# Substitutions in a minibinder against an NYN domain protein

The target is an NYN domain-containing protein from Candidatus Uhrbacteria.

Target sequence: MISKFITGRVYVFIDVANVFFTRRTLGWGVGYEKLIAYLRRECGASVKCFAYTAFDDNKVSERKFLDMLEINGYVARTKAIKEINVGGGRSKRKGSLDIELALEMVELADHYGTVILVSGDSDFAPALERVRKKGKRVLVMSTRGHISRELLEVAKFIDLRKVRSEIAR

Starting binder: DDAEIDELQFEFDFLLFYYKANERTEDDLKAYLFLVRQFIEEVRELYDKTSDPEKKEKLEELMKEFKALEKAIEEELQ

In silico complex, binder last:
Amino acid sequence: MISKFITGRVYVFIDVANVFFTRRTLGWGVGYEKLIAYLRRECGASVKCFAYTAFDDNKVSERKFLDMLEINGYVARTKAIKEINVGGGRSKRKGSLDIELALEMVELADHYGTVILVSGDSDFAPALERVRKKGKRVLVMSTRGHISRELLEVAKFIDLRKVRSEIAR
Amino acid sequence: DDAEIDELQFEFDFLLFYYKANERTEDDLKAYLFLVRQFIEEVRELYDKTSDPEKKEKLEELMKEFKALEKAIEEELQ
Repeated sequence: MISKFITGRVYVFIDVANVFFTRRTLGWGVGYEKLIAYLRRECGASVKCFAYTAFDDNKVSERKFLDMLEINGYVARTKAIKEINVGGGRSKRKGSLDIELALEMVELADHYGTVILVSGDSDFAPALERVRKKGKRVLVMSTRGHISRELLEVAKFIDLRKVRSEIAR
Repeated sequence: DDAEIDELQFEFDFLLFYYKANERTEDDLKAYLFLVRQFIEEVRELYDKTSDPEKKEKLEELMKEFKALEKAIEEELQ
């Protein structure tokens, strides 16, 4: 029960790409409509959920995904990406929102008492440590076999497997 | 039905984005292959449940796309 570990207002920061690839370990996909409903139930109606994803302006499917997030109440943080030809018939995509996510967790800390990171990526550990030292409760949602040790060392771990019935599509 | 097809199309496009990245590792490729195969099965299951010919045609095109990606990843891992 997430509700046992929170205090004050809850902000949730979601690394969409990491969640997408967590499916490799989980064996099932997270339904974003169900996830935000679950978080509202556990954290209260004032919970604020930010979803970070790069998108390709030329892909209707990615626009539809962003629309679904916004209709369900997520604050979508996006960065348009471009394919860059690097020769040899290869292309390169440039666009990561990890820095933006980490910076916003720290910059918005005065607005919450509890932060939940939805990602298993060790790169976020320093940001979580920073807000923890500001007196915030720090939780991470991910799963065993995907979550980094560094995150386990700095945050309360909530295993997505334990809430499958609430958030799986 | 339309929501499920849209979701599978998003999942293809999202995975293709990461496969095209220049700095993917062998472990990345193995993860992409696992996911592609999972999505192929989901496309097959939805195809079998769908009676609308227009939707079946969309799923046939999506299957073709996933299968092409699967083959490309398999060849790169060799």

Every structure and binding outcome described here is a computational prediction, not a measurement.

## Round 1: tyrosine 32 to tryptophan

Problem: The starting binder is the first reference. How does a larger aromatic ring in its second helix fare?

Solution: It ranks worse and is dropped. Either ring rests against target Phe21, so the contacts do not explain the difference.

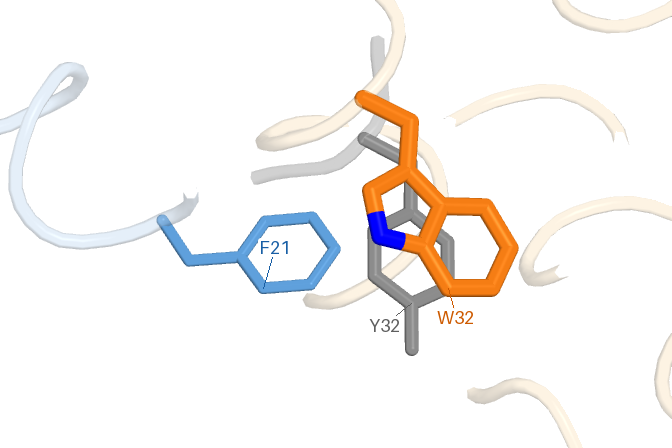
Tyrosine 32 to tryptophan beside target Phe21, with the old side chain gray, the new one orange and the target blue. In every panel, a dashed line is a polar contact in that particular model; a bond that most other predictions lack is treated as absent in the text.

## Round 2: aspartate 13 to arginine

Problem: What follows from reversing this charge in the binder's first helix?

Solution: The modelled interface deteriorates sharply, and aspartate stays. It forms a salt bridge with target Lys59 and a hydrogen bond with target Ser61. Arginine loses these and brings positive charge near that lysine, probably causing repulsion. Binder Gln9 and Phe10 also lose touch with the serine.

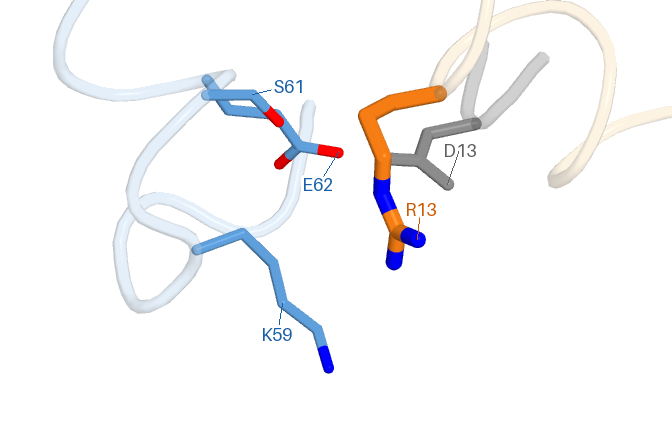
Aspartate 13 to arginine, with target Lys59, Ser61 and Glu62.

## Round 3: glutamate 7 to tyrosine

Problem: What happens when this first-helix acid becomes aromatic?

Solution: Binding is predicted to improve, making this the new reference. Glutamate's salt bridge with target Arg169 gives way to tyrosine lying against that arginine and hydrogen bonding to target Glu33 and the backbone of target Tyr32. Binder Glu4 takes over the salt bridge, so the new bonds plausibly come at little cost.

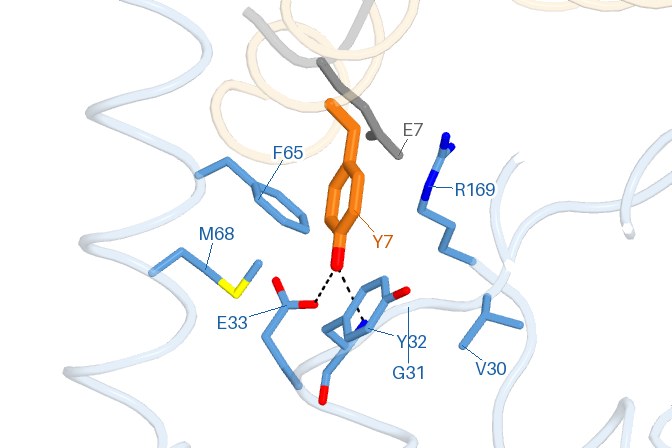
Glutamate 7 to tyrosine, with target Tyr32, Glu33 and Arg169.

## Round 4: phenylalanine 34 to tyrosine

Problem: Does adding a hydroxyl to this second-helix ring matter?

Solution: The design ranks about the same, and the reference stands. Both rings lie against target Arg24, and the hydroxyl finds no steady partner.

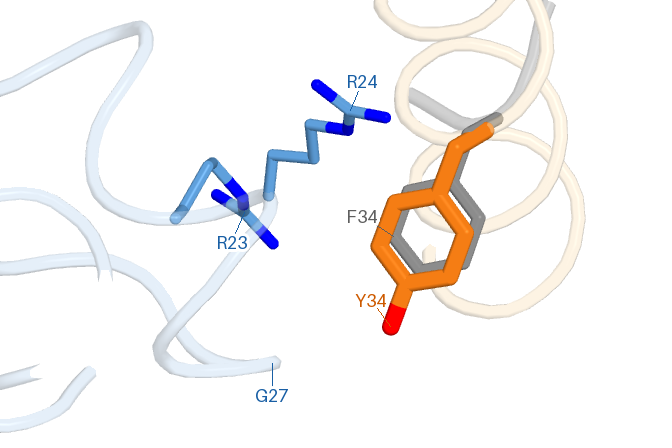
Phenylalanine 34 to tyrosine, with target Arg23, Arg24 and Gly27.

## Round 5: glutamate 4 to arginine, tyrosine 7 to phenylalanine, tyrosine 32 to phenylalanine

Problem: How does the binder respond to a first-helix charge reversal and the removal of two hydroxyls?

Solution: It ranks worse, and none is kept. Binder Arg4 loses the salt bridge with target Arg169. Binder Phe7 touches target Phe65 and Arg169 but cannot make tyrosine's hydrogen bonds, while binder Phe32 still meets target Phe21. The lost polar contacts are likely causes, though this round cannot separate them.

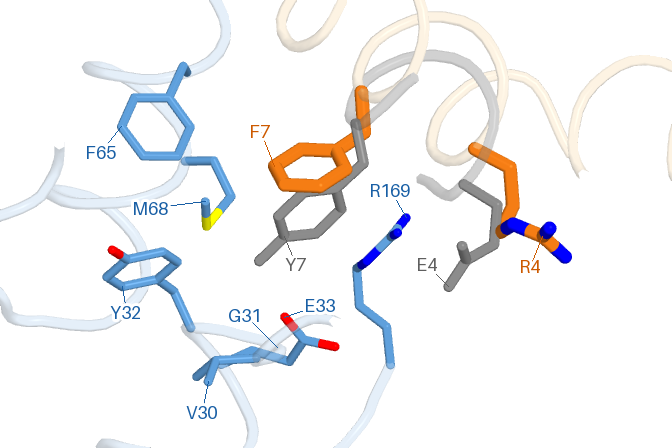
Tyrosine 7 to phenylalanine and glutamate 4 to arginine, with target Tyr32, Glu33, Phe65 and Arg169.

## Round 6: lysine 30 to histidine

Problem: What does a shorter, mostly neutral side chain do here in the second helix?

Solution: Predicted binding is essentially unchanged, so lysine stays. Either residue only grazes target Arg24, suggesting a peripheral position.

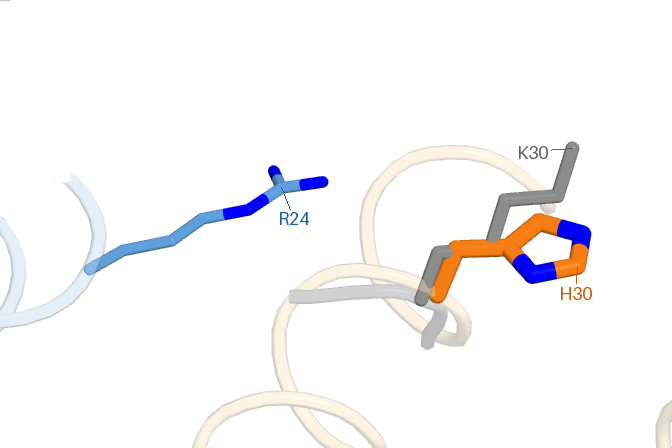
Lysine 30 to histidine, beside target Arg24.

## Round 7: glutamate 23 to proline

Problem: How does a rigid residue fare in the loop between the binder's first two helices?

Solution: The ranking holds level, and the reference remains. Glutamate forms a salt bridge with target Lys92, whereas proline merely brushes target Arg90. That bridge seems to contribute little, as is common for charge pairs exposed to water.

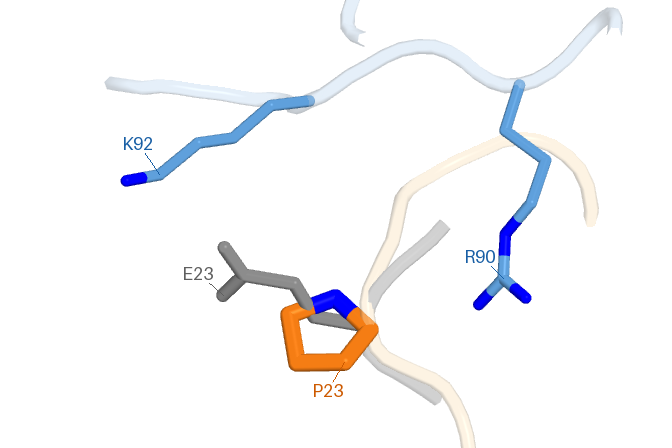
Glutamate 23 to proline, with target Arg90 and Lys92.

## Round 8: glutamate 4 to leucine, asparagine 22 to lysine, phenylalanine 34 to tyrosine

Problem: What comes of changing the first helix, loop and second helix together?

Solution: The design ranks much like the reference and is not adopted. Binder Leu4 gives up the salt bridge with target Arg169, and binder Lys22 loses asparagine's hydrogen bond to the backbone of target Ser91. Binder Tyr34 retains contact with target Arg24. The lost interactions appear dispensable, although opposing effects could cancel.

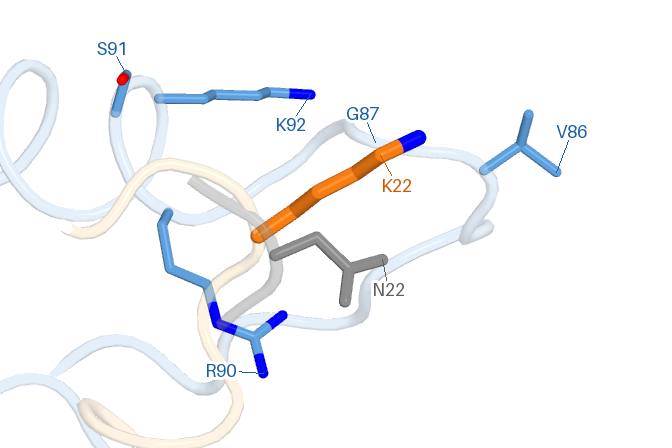
Asparagine 22 to lysine, with target Arg90, Ser91 and Lys92.

## Round 9: phenylalanine 10 to glutamine, glutamate 23 to histidine, phenylalanine 34 to tyrosine

Problem: How does a first-helix amide fare alongside a loop histidine and a second-helix hydroxyl?

Solution: The set is predicted to impair binding greatly and is discarded. Binder Phe10 nestles against target Ser61, Glu62 and Phe65, while glutamine reaches only the last. The binder shifts, and its Tyr7 loses the hydrogen bonds to target Tyr32 and Glu33. Binder His23 also lacks the salt bridge with target Lys92.

Losing that bridge and introducing binder Tyr34 are each tolerated in earlier rounds, so the missing ring at position 10 is the likeliest cause, though it is not tested alone.

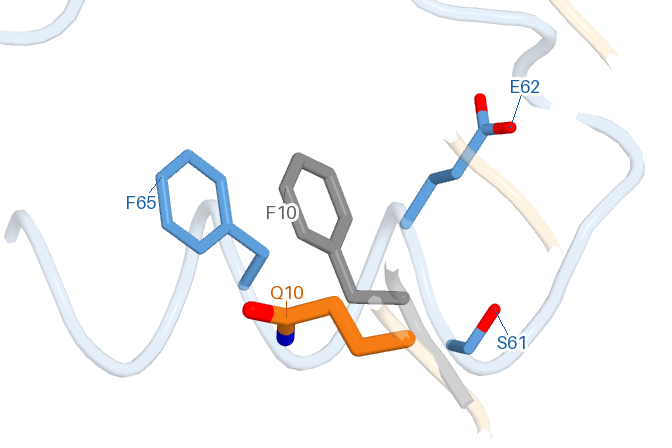
Phenylalanine 10 to glutamine, with target Ser61, Glu62 and Phe65.

## Round 10: glutamine 9 to glutamate, glutamate 11 to aspartate, alanine 31 to glutamine

Problem: What if the first helix gains one acid and has another shortened, while the second gains an amide?

Solution: The modelled interface improves, and all three substitutions enter the reference. Binder Glu9 loosens contact with target Ser61. Binder Asp11 stays against target Phe20 and keeps the salt bridge with target Arg169, but loses that with target Arg23. Binder Gln31 reaches target Phe21 as well as Arg24, alanine's only partner.

Binder Tyr7 also settles against target Phe65 and Met68. Closer packing may explain the gain, but no single substitution can take the credit.

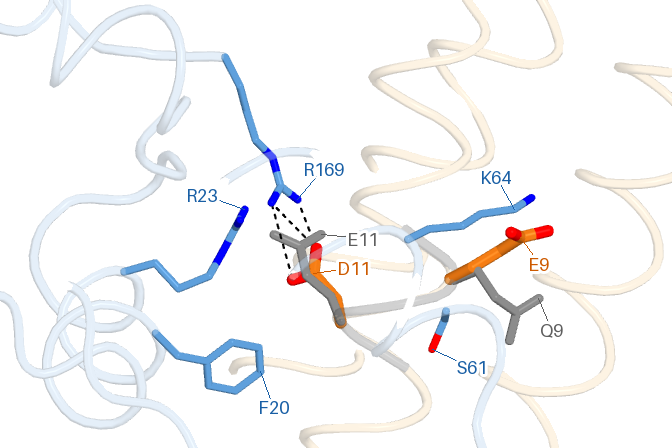
Glutamate 11 to aspartate and glutamine 9 to glutamate, with target Phe20, Arg23, Ser61, Lys64 and Arg169.

## Round 11: asparagine 22 to glycine, aspartate 48 to alanine, lysine 58 to arginine

Problem: What do these substitutions in the loop, second helix and third helix do?

Solution: The ranking hardly moves, and none is retained. Binder Gly22 adds a backbone hydrogen bond to target Arg90, with no evident benefit. Binder position 48 has no steady target contact either way, and position 58 still holds positive charge near target Lys64.

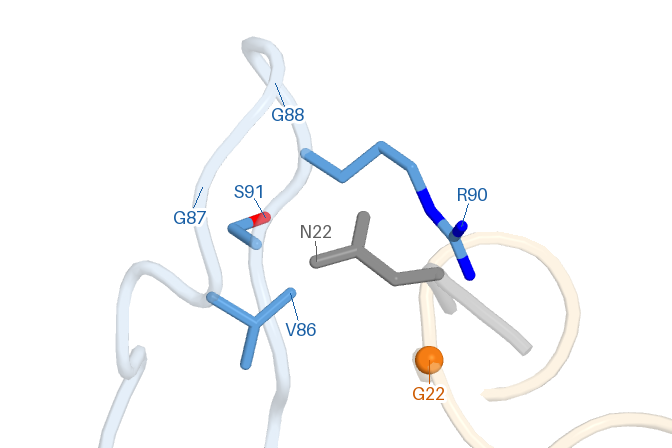
Asparagine 22 to glycine, with target Gly87, Arg90 and Ser91.

## Round 12: glutamine 38 to serine

Problem: How does a smaller polar residue fare in the second helix?

Solution: It ranks about equally, so glutamine stays. Glutamine hydrogen bonds to the side chain and backbone of target Arg23 and touches target Gly27. Serine keeps only the side-chain bond, which may be enough.

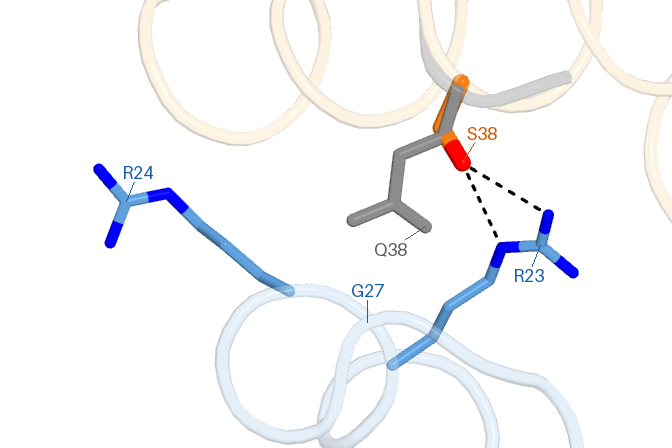
Glutamine 38 to serine, with target Arg23, Arg24 and Gly27.

## Round 13: aspartate 6 to asparagine

Problem: What is the effect of neutralizing this first-helix acid?

Solution: Little change in binding is predicted, and the reference holds. A salt bridge with target Lys64 fades to a glancing contact, suggesting that this charge pair matters little.

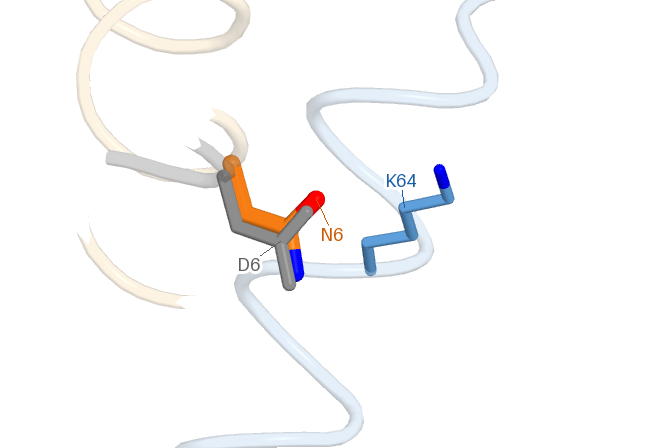
Aspartate 6 to asparagine, beside target Lys64.

## Round 14: tyrosine 7 to phenylalanine

Problem: What happens when only this first-helix hydroxyl is removed?

Solution: The substitution is predicted to impair binding, so tyrosine remains. Phenylalanine still meets target Met68 and Arg169, but loses contact with target Gly31 and Phe65, along with the hydrogen bonds to target Glu33 and the target Tyr32 backbone. This isolates the hydroxyl, which probably both bonds to the target and positions the ring.

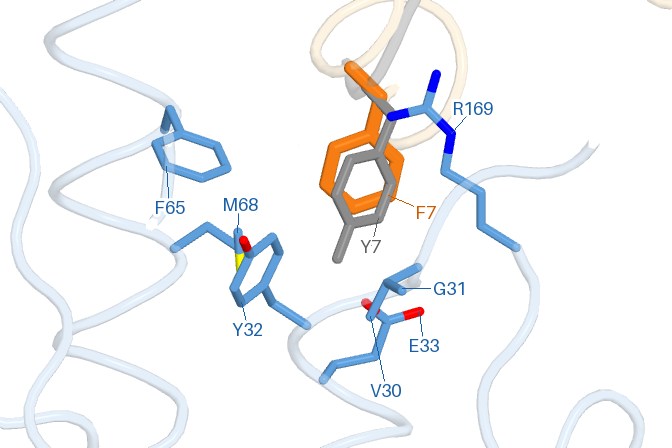
Tyrosine 7 to phenylalanine, with target Tyr32, Glu33, Phe65, Met68 and Arg169.

## Round 15: aspartate 6 to serine, glutamine 31 to arginine, glutamine 38 to lysine

Problem: What results from making the binder's first two helices more positive?

Solution: The modelled interface deteriorates, and the set is dropped. Binder Ser6 loses the salt bridge with target Lys64. Binder Arg31 still touches target Phe21 and Arg24 but puts like charge beside the latter, and binder Lys38 loses glutamine's hold on target Arg23 and Gly27. Since positions 6 and 38 tolerate neutral replacements, repulsion from the target's arginines is a plausible, unproven cause.

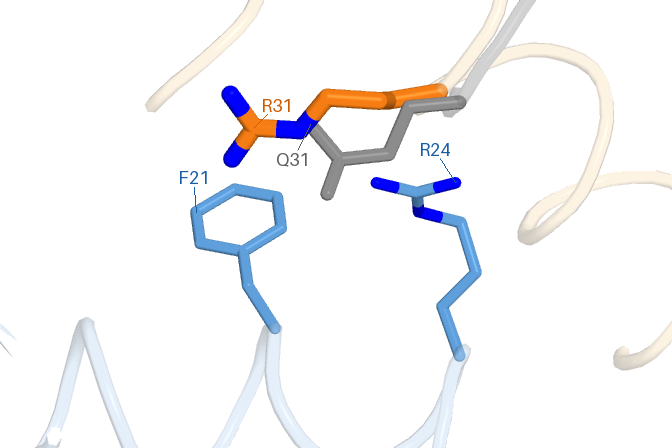
Glutamine 31 to arginine, with target Phe21 and Arg24.

## The resulting design

The best design is the reference from round 10, which ranks far better than the start and has a confidently predicted interface. It carries glutamate 7 to tyrosine, glutamine 9 to glutamate, glutamate 11 to aspartate and alanine 31 to glutamine.

Final binder: DDAEIDYLEFDFDFLLFYYKANERTEDDLKQYLFLVRQFIEEVRELYDKTSDPEKKEKLEELMKEFKALEKAIEEELQ

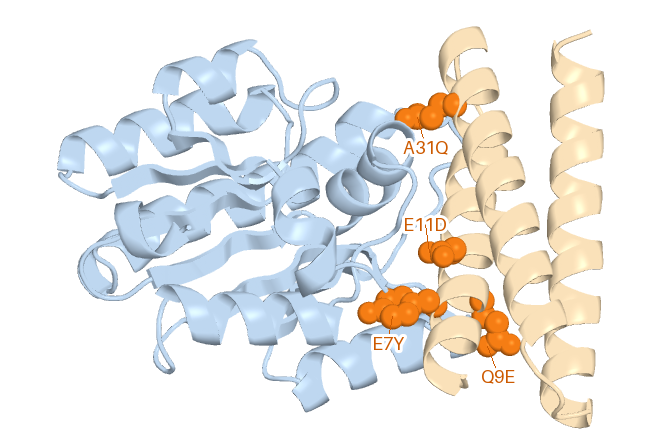
The final complex, with the target pale blue, the binder pale orange and side chains that differ from the start as orange spheres.

## What this target wants from a binder

In the binder's first helix, the predictions favor tyrosine at position 7, offering both a ring and a hydroxyl, and an acid at 13, facing target Lys59 and Ser61. They probably also favor an aromatic ring at 10, against target Phe65. Binder Glu9, Asp11 and Gln31 are supported only as a group.

Binder Phe14, Leu15, Tyr18, Tyr32, Leu35 and Phe39 cover target Phe20 and Phe21 in the model, suggesting a need for hydrophobic side chains, though of these only position 32 is varied. Binder Gln38 and Glu42 supply polar partners for target Arg23. Positions 6, 23, 30, 34 and 38 tolerate the single substitutions tried without gaining from them.

The predictions disfavor tryptophan at binder position 32, removing the hydroxyl at 7 and, probably, losing the ring at 10. They also argue against adding positive charge beside the target's lysines and arginines, most clearly at binder position 13 and possibly at 31 and 38.